Mutations in a minibinder against UPF0102 protein MROS_0533

The target is the bacterial UPF0102 protein MROS_0533.

Target sequence: MGGVNKRERGNLGEEIACNYLINNGMTVIDRNYHYGHGEIDVICKDGDTIVFVEVKYRKSFKYGEPEFAITKSKQRQIRNIAEAYLYEKKITDCPCRIDVITIVHEAGKEPALNHYRDAF

Starting binder sequence: SKEEAVRRIIRFFENQLKKHGDKYRNSYELFLKQVEKGNEREQLIHFFAFLMDDPLAGGEKNEDYDKLFKELQ

Predicted starting complex, target first:
């Protein structure tokens, strides 16, 4: 019953992100879609557009763990996974984009969320 | 102001490209893309912070960045 483990902290960020997306008129259609060596955290629809969402959660704005960075390698990985998703679901001729949601949750404060549309 | 913050961040990236070559080019391109999306001042500063946490851009200490980020607060 101790503190929240690393997987549960990752899930907390995704929960916050999903609630935000739903409250802003989007429909969450998949979570933690895995392909190859990576995954996309949240997949949703914004009208007719399929939106692939990368969620970055941290406890402060100081330099953090490398897995929170927005890297060129991560960009390519997410694009590849998105293409696999569209192929698997047989989705064609559908607009799509990749968004980033960042959440900074400092101790004793409310989470600060920012939504960066079409980030990649 | 937003415009002043954006100009300072752009100058930072241009100076880093001169000093370090392509190390920060990807981060700079992503930042410029978000400026075009009409984000607010604080959103752009926070995105800048996430970009500078990039290990390929040297998720290492960068004194120029640390100084600028503090001044933008």
């Amino acid at each position: 019953m101790g503190g929240v483990n690393k997987r549960e902290r990752g899930n907390l960020g995704e929960e916050i992100a999903c609630n935000y997306l739903i409250n802003n008129g989007m429909t969450v259609i998949d979570r933690n879609y895995h392909y190859g060596h990576g995954e996309i955290d949240v997949i949703c629809k914004d009208g007719d557009t399929i939106v692939f969402v990368e969620v970055k959660y941290r406890k402060s704005f100081k330099y953090g763990e490398p897995e929170f960075a927005i890297t060129k390698s991560k960009q390519r990985q997410i694009r590849n996974i998105a293409e696999a998703y569209l192929y698997e679901k047989k989705i064609t001729d559908c607009p799509c984009r990749i968004d980033v949601i960042t959440i900074v949750h400092e101790a004793g404060k409310e989470p600060a969320l920012n939504h960066y549309r079409d980030a990649f | 102001s937003k415009e002043e913050a954006v100009r300072r961040i752009i100058r930072f990236f241009e100076n880093q490209l001169k000093k370090h070559g392509d190390k920060y080019r990807n981060s700079y391109e992503l930042f410029l893309k978000q400026v075009e999306k009409g984000n607010e001042r604080e959103q752009l500063i926070h995105f800048f912070a996430f970009l500078m946490d990039d290990p390929l851009a040297g998720g290492e200490k960068n004194e120029d960045y640390d100084k600028l980020f503090k001044e933008l607060q």

Every structure described here, and every gain, loss or lack of change in binding, is computed rather than measured.

The first candidate introduces L30T and K33L into helix 2 of the binder and is predicted to impair binding severely. In the starting design, L30 rests against target Q75, while K33 lies along target D118 and hydrogen-bonds to the backbone of D118 and F120. Threonine offers less nonpolar surface, and a leucine side chain cannot donate hydrogen bonds. Either loss could matter, but the candidate cannot be placed reliably on the target. The starting design remains the current lead.

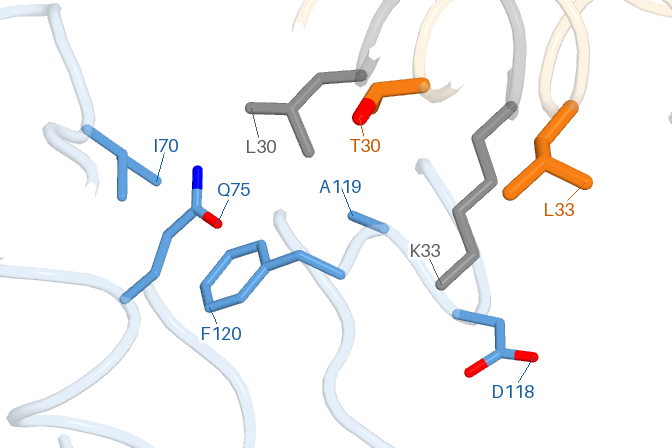
Binder mutations L30T and K33L, with old side chains in gray, new ones in orange, and target I70, Q75, D118, A119 and F120 in blue. Throughout, dashed lines are the polar contacts of just the one model drawn; some don't hold up in repeat predictions, and the text doesn't count them.

With K37N and D53G, predicted affinity increases. Binder position 37 trades a salt bridge with target D118 for a hydrogen bond to the backbone of target R117. In helix 3, position 53 gives up a salt bridge with target R58 and a hydrogen bond to target G64, and the glycine only grazes target Y63. Elsewhere, binder N26 gains a hydrogen bond to the target backbone at I70, while binder F47 and D54 lose some packing. Removing the aspartate may let the helix settle more comfortably, although neither mutation is tested alone. Both are carried forward.

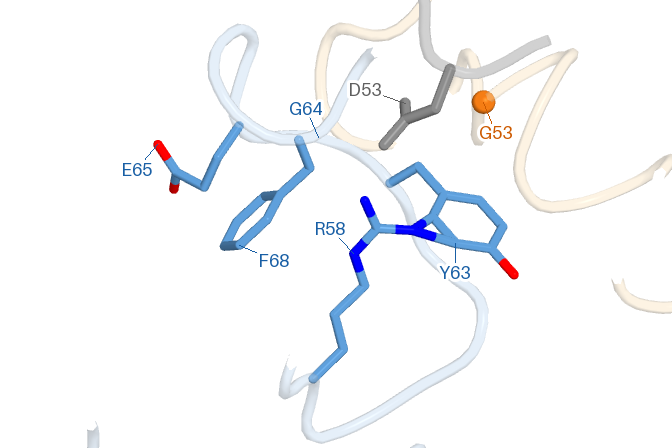
Binder mutation D53G with target R58, Y63, G64, E65 and F68.

The pair L30P and D54A scores far below the current lead and is discarded. Binder L30 now sits against target I70 in the lead, and binder D54 just brushes target G64. The candidate has no dependable modelled placement, so its contacts are unknown. Proline lacks the backbone NH needed within a helix, which makes distortion of helix 2 a plausible cause.

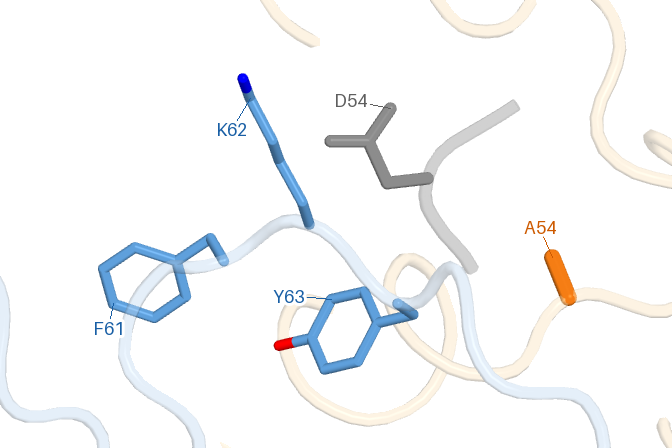
Binder mutation D54A with target F61, K62 and Y63, the candidate superimposed on the earlier design's pose.

Combining K33H, Q34I and G58D is predicted to destabilize the complex. Histidine replaces the salt bridge between binder K33 and target D118 with hydrogen bonds to the target backbone at D118 and A119. Isoleucine keeps contact with target Y116 and reaches A119, but cannot reproduce the glutamine's hydrogen bond to the backbone of target R117. Binder position 58 makes no lasting contact in either form. The new interactions apparently fail to repay the polar ones lost, and the lead is unchanged.

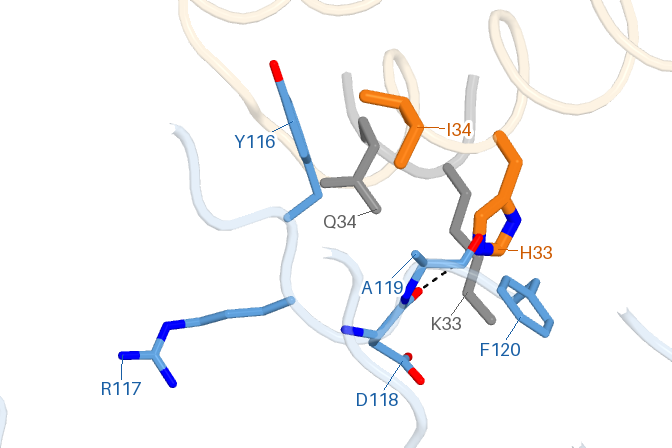
Binder mutations K33H and Q34I with the target segment from Y116 to F120.

A candidate bearing L17I and A49F scores above the current lead. Binder position 17, in helix 1, has no persistent contact with the target before or after. At position 49, alanine scarcely reaches target Y63, whereas phenylalanine lies against it. Contact between these aromatic side chains is a reasonable explanation, though an effect of I17 on the binder's own fold cannot be excluded. Both mutations join the lead.

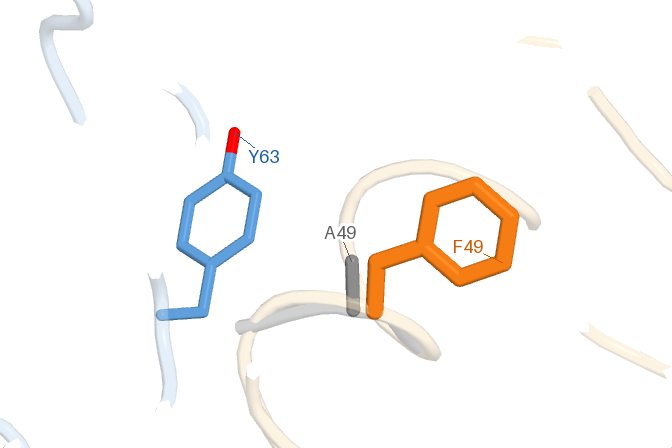
Binder mutation A49F with target Y63.

When helix 3 receives Q43S, F47Y and F50W, predicted affinity decreases. Serine preserves the backbone hydrogen bond from position 43 to target Y116, while position 47 loses its own bond to Y116 and gains contact with target I70. Binder F50 nestles among target K56, R58, Y63, I70 and T102; tryptophan keeps only K56 and T102 of these and adds F68. The larger ring may fit this site poorly. None of the mutations is kept.

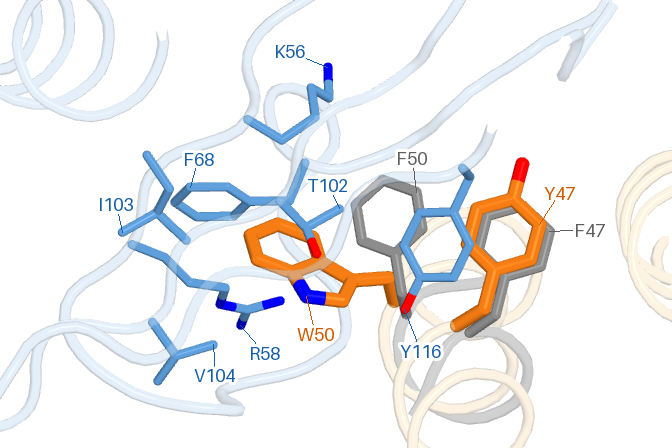
Binder mutations F50W and F47Y with target residues including K56, R58, F68, T102 and Y116.

Together, S27A, P55V and A57S are predicted to improve binding. Neither position 27 nor position 55 engages the target steadily, before or after, while binder loop residue 57 moves from target G64 to P66. Nearby, the backbone of binder F50 gains a hydrogen bond to target R58, and binder G53 bonds backbone to backbone with target G64. Binder D54 leaves target K62 for a salt bridge with R58. The mutations seem to act indirectly, by reseating the end of helix 3, and this candidate becomes the current lead.

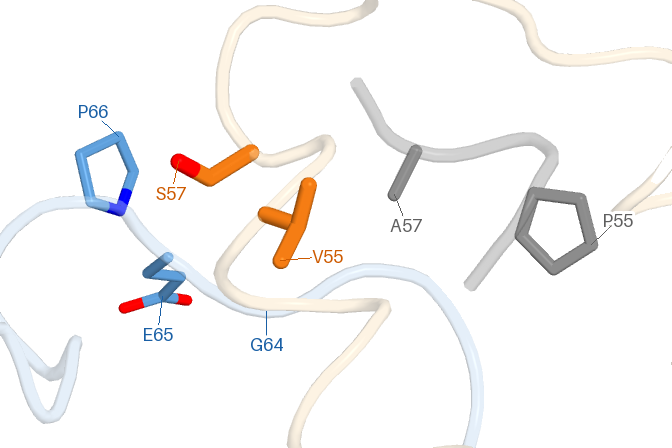
Binder mutations A57S and P55V with target G64, E65 and P66, the old binder superimposed on the new pose.

The mutations Q43M and D54F are predicted to destabilize the complex greatly. Position 43 loses its backbone hydrogen bond to target Y116. Position 54 abandons target R58 and A69, and the phenylalanine lies against target V100, Y116 and A119 in a shifted binding arrangement. Binder L30 and Q34 also lose their holds on target F120 and R117, respectively. Exchanging a charge for an aromatic ring may draw the binder out of register, and the candidate is set aside.

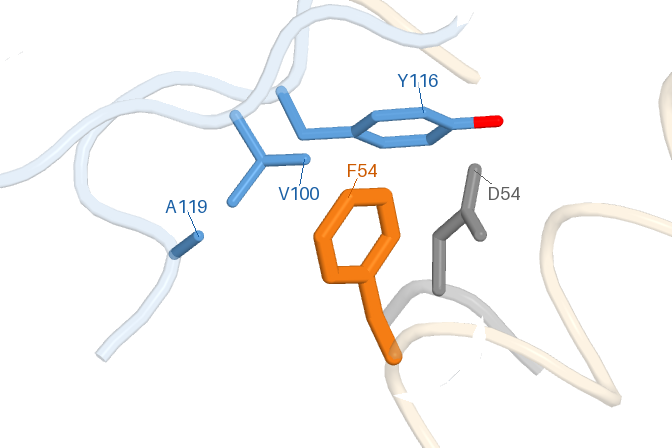
Binder mutation D54F with target V100, Y116 and A119, the old binder superimposed on the new pose.

Pairing F49M with D54A brings a large decrease in predicted affinity. In the current lead, binder F49 no longer has a stable target contact, and methionine finds one with target F61. Alanine at 54 still touches target A69 but cannot form the salt bridge with R58, and binder L30 loses target F120. Despite added packing elsewhere, the missing charge pair seems costly, in keeping with the other replacements of D54. The lead stays as it is.

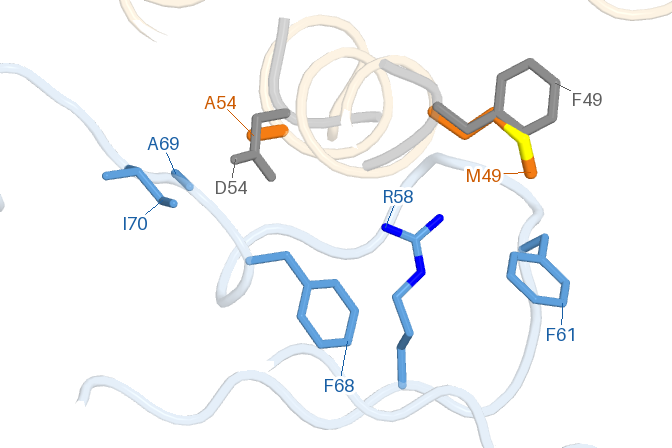
Binder mutations D54A and F49M with target R58, F61, F68, A69 and I70.

The candidate with N26S, Q43S and S57I scores far below the current lead and is dropped. Binder N26 hydrogen-bonds to target Q75 and the I70 backbone while leaning on target K72; the shorter serine retains only the I70 bond. Binder S43 keeps the backbone bond to target Y116 and adds a bond to target N114. Isoleucine at 57 loses target P66 and merely skims E65. Looser contact at both 26 and 57 may account for the result.

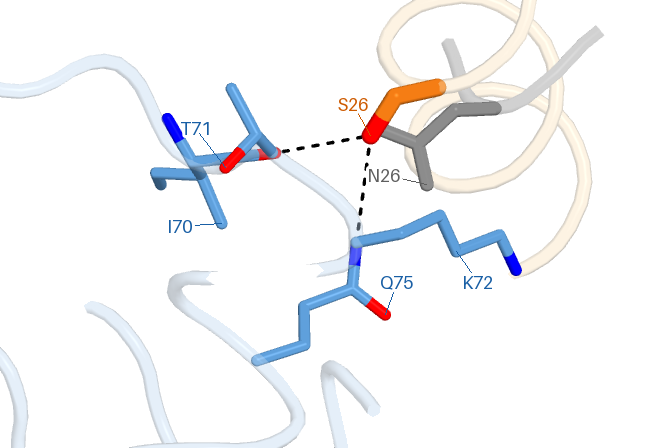
Binder mutation N26S with target I70, T71, K72 and Q75.

Introducing L30V, S57I and D66Y is predicted to impair binding sharply. In the lead, binder L30 fits against target I70 and F120, binder S57 meets target P66, and binder D66 has no regular partner on the target. No trustworthy arrangement emerges for the candidate, so new contacts cannot explain the result. Valine is shorter than leucine and less suited to a helix, which may contribute. The mutations are not retained.

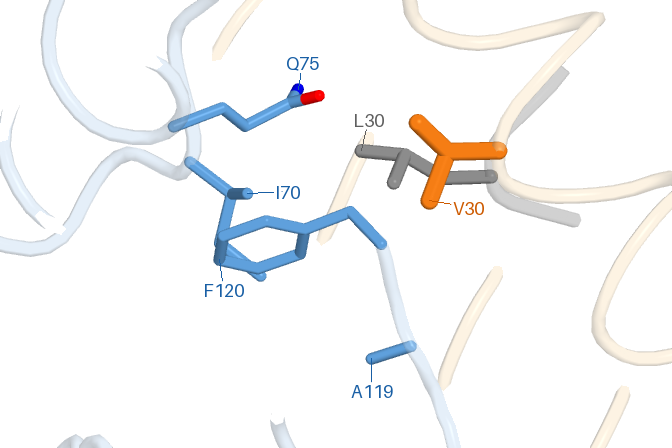
Binder mutation L30V with target I70, Q75, A119 and F120.

With Q34F and Q43E, predicted affinity decreases steeply, leaving the lead in place. Phenylalanine still lies against target Y116 but, like isoleucine earlier, forfeits the hydrogen bond to the backbone of target R117. Position 43 loses its backbone bond to Y116 and makes only glancing contact. Binder N26 and L30 both lose interactions with target I70, and new bonds from binder K33 and H46 apparently do not compensate. The glutamines may help align the binder along this part of the target.

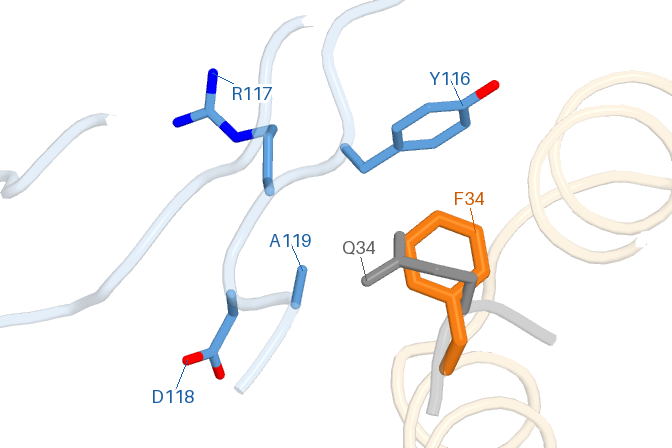
Binder mutation Q34F with target Y116, R117, D118 and A119.

The combination of G53N and L56E is predicted to destabilize the complex strongly and is not adopted. Asparagine touches target R58 and hydrogen-bonds to the backbone of target G64, but the glycine's backbone-to-backbone bond is gone. Binder position 56 forms no consistent contact as leucine or glutamate. A side chain at 53 may obstruct close approach of the two main chains, although the new charge at 56 could also contribute.

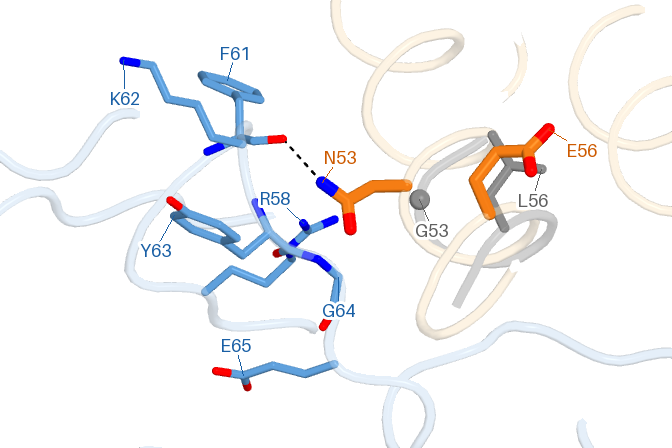
Binder mutations G53N and L56E with target R58 and the loop from F61 to E65.

Restoring two starting residues through N37K and G53D gives a candidate that scores far below the current lead. Lysine exchanges the hydrogen bond to target R117 for a salt bridge with target D118, as binder K33 loses its own bridge to D118. Aspartate pairs with target R58 and engages the target loop from F61 to Y63, but the backbone bonds from binder 53 to G64 and binder F50 to R58 disappear. The restored salt bridges seem to displace more useful interactions, so N37 and G53 stay.

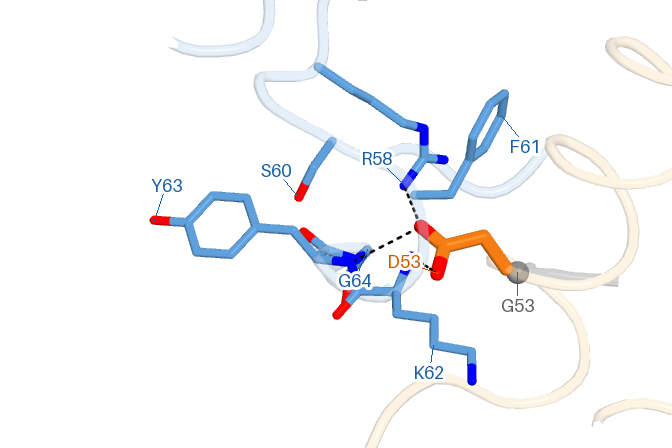
Binder mutation G53D with target R58 and residues S60 to G64.

The set N26S, N39D and F47M is predicted to impair binding greatly. Serine at 26 loses the hydrogen bonds to target I70 and Q75, and binder position 39 remains marginal to the interface. Methionine at 47 preserves both the packing and the backbone bond with target Y116. Elsewhere, binder Q34 releases target R117 and binder F50 releases target I70. Shortening N26 is again a possible cause, though it is not isolated. The lead is retained.

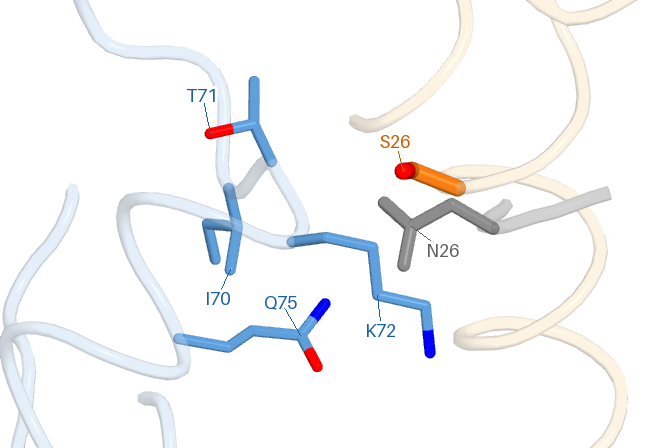
Binder mutation N26S beside target I70, T71, K72 and Q75.

For F50V with L56I, predicted affinity falls far below that of the lead, and both are rejected. Valine keeps target K56, T102 and the backbone bond to R58, and adds target F61, but no longer packs against R58 or I70. Binder I56 only brushes target K62. Binder G53 and D54 gain polar contacts, while binder K33 and Q34 lose theirs to target D118 and R117. Taken with the tryptophan candidate, this suggests that the site suits a side chain of phenylalanine's size.

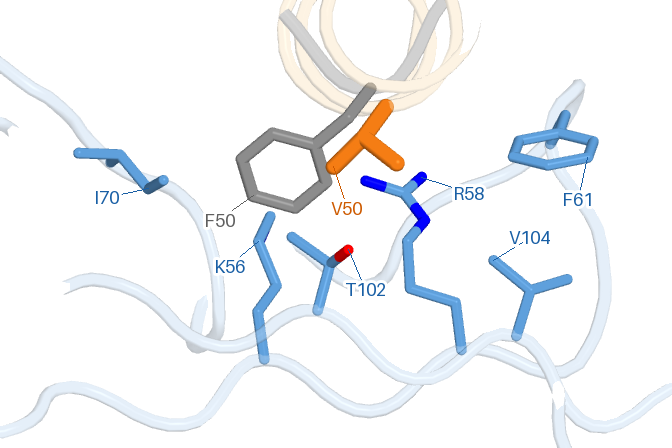
Binder mutation F50V with target K56, R58, F61, I70, T102 and V104.

A candidate carrying G53D and S57P scores below the current lead and is not kept. Proline maintains the serine's contact with target P66. Aspartate again forms a salt bridge with target R58 and contacts target F61 and K62, and again the binder's backbone bonds to target G64 and R58 are lost. The recurrence supports the inference that close backbone contact is worth more here than an added charge pair.

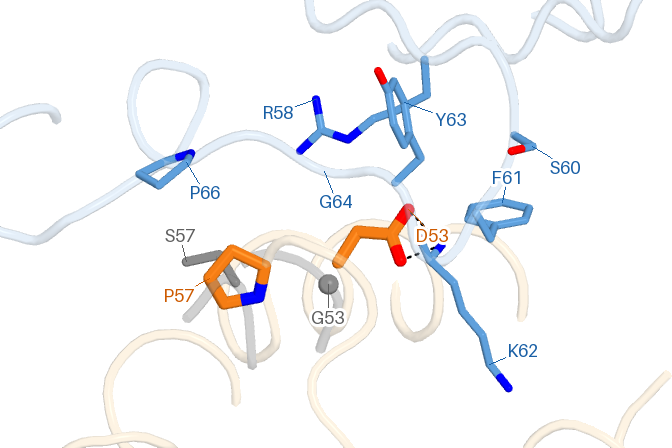
Binder mutations G53D and S57P with target residues including R58, F61, K62, G64 and P66.

The best design overall comes from the seventh candidate and carries L17I, S27A, K37N, A49F, D53G, P55V and A57S. It scores far above the starting design, and its interface is predicted with confidence.

Final binder sequence: SKEEAVRRIIRFFENQIKKHGDKYRNAYELFLKQVENGNEREQLIHFFFFLMGDVLSGGEKNEDYDKLFKELQ

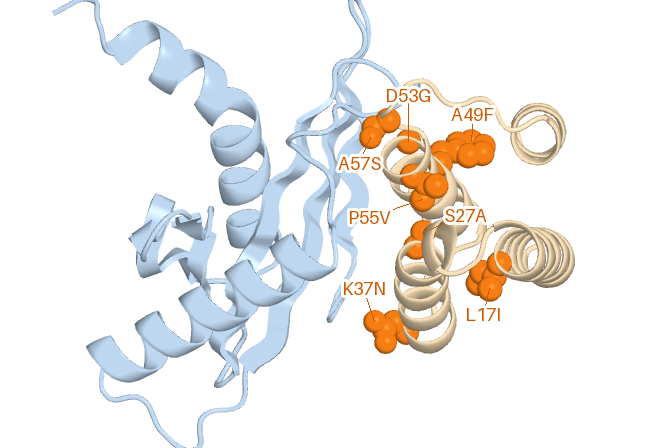
The whole final complex, with the target in pale blue, the binder in pale orange, and side chains that differ from the start as orange spheres.

The predictions favor an interface carried by binder helices 2 and 3, although every mutation is tested in company and each positional preference is an inference. On helix 2, they favor asparagine at 26, which reaches both target Q75 and the I70 backbone, leucine at 30 against target I70 and F120, and a positive charge at 33 opposite target D118. Amide side chains at 34 and 37 supply hydrogen bonds to the backbone of target R117.

On helix 3, the predictions favor keeping Q43 and F47, whose backbones bond to target Y116, and a phenylalanine at 50 among target K56, R58, I70 and T102. Glycine at 53 allows backbone contact with target G64, aspartate at 54 pairs with target R58, and a small serine at loop position 57 rests against target P66. They disfavor proline or short branched residues at 30, serine at 26, nonpolar replacements at 34 or 54, a larger or much smaller residue at 50, and aspartate or asparagine at 53. Added salt bridges or nonpolar contacts are generally not predicted to help when they cost the hydrogen bonds to and from backbone that appear to hold the binder in register.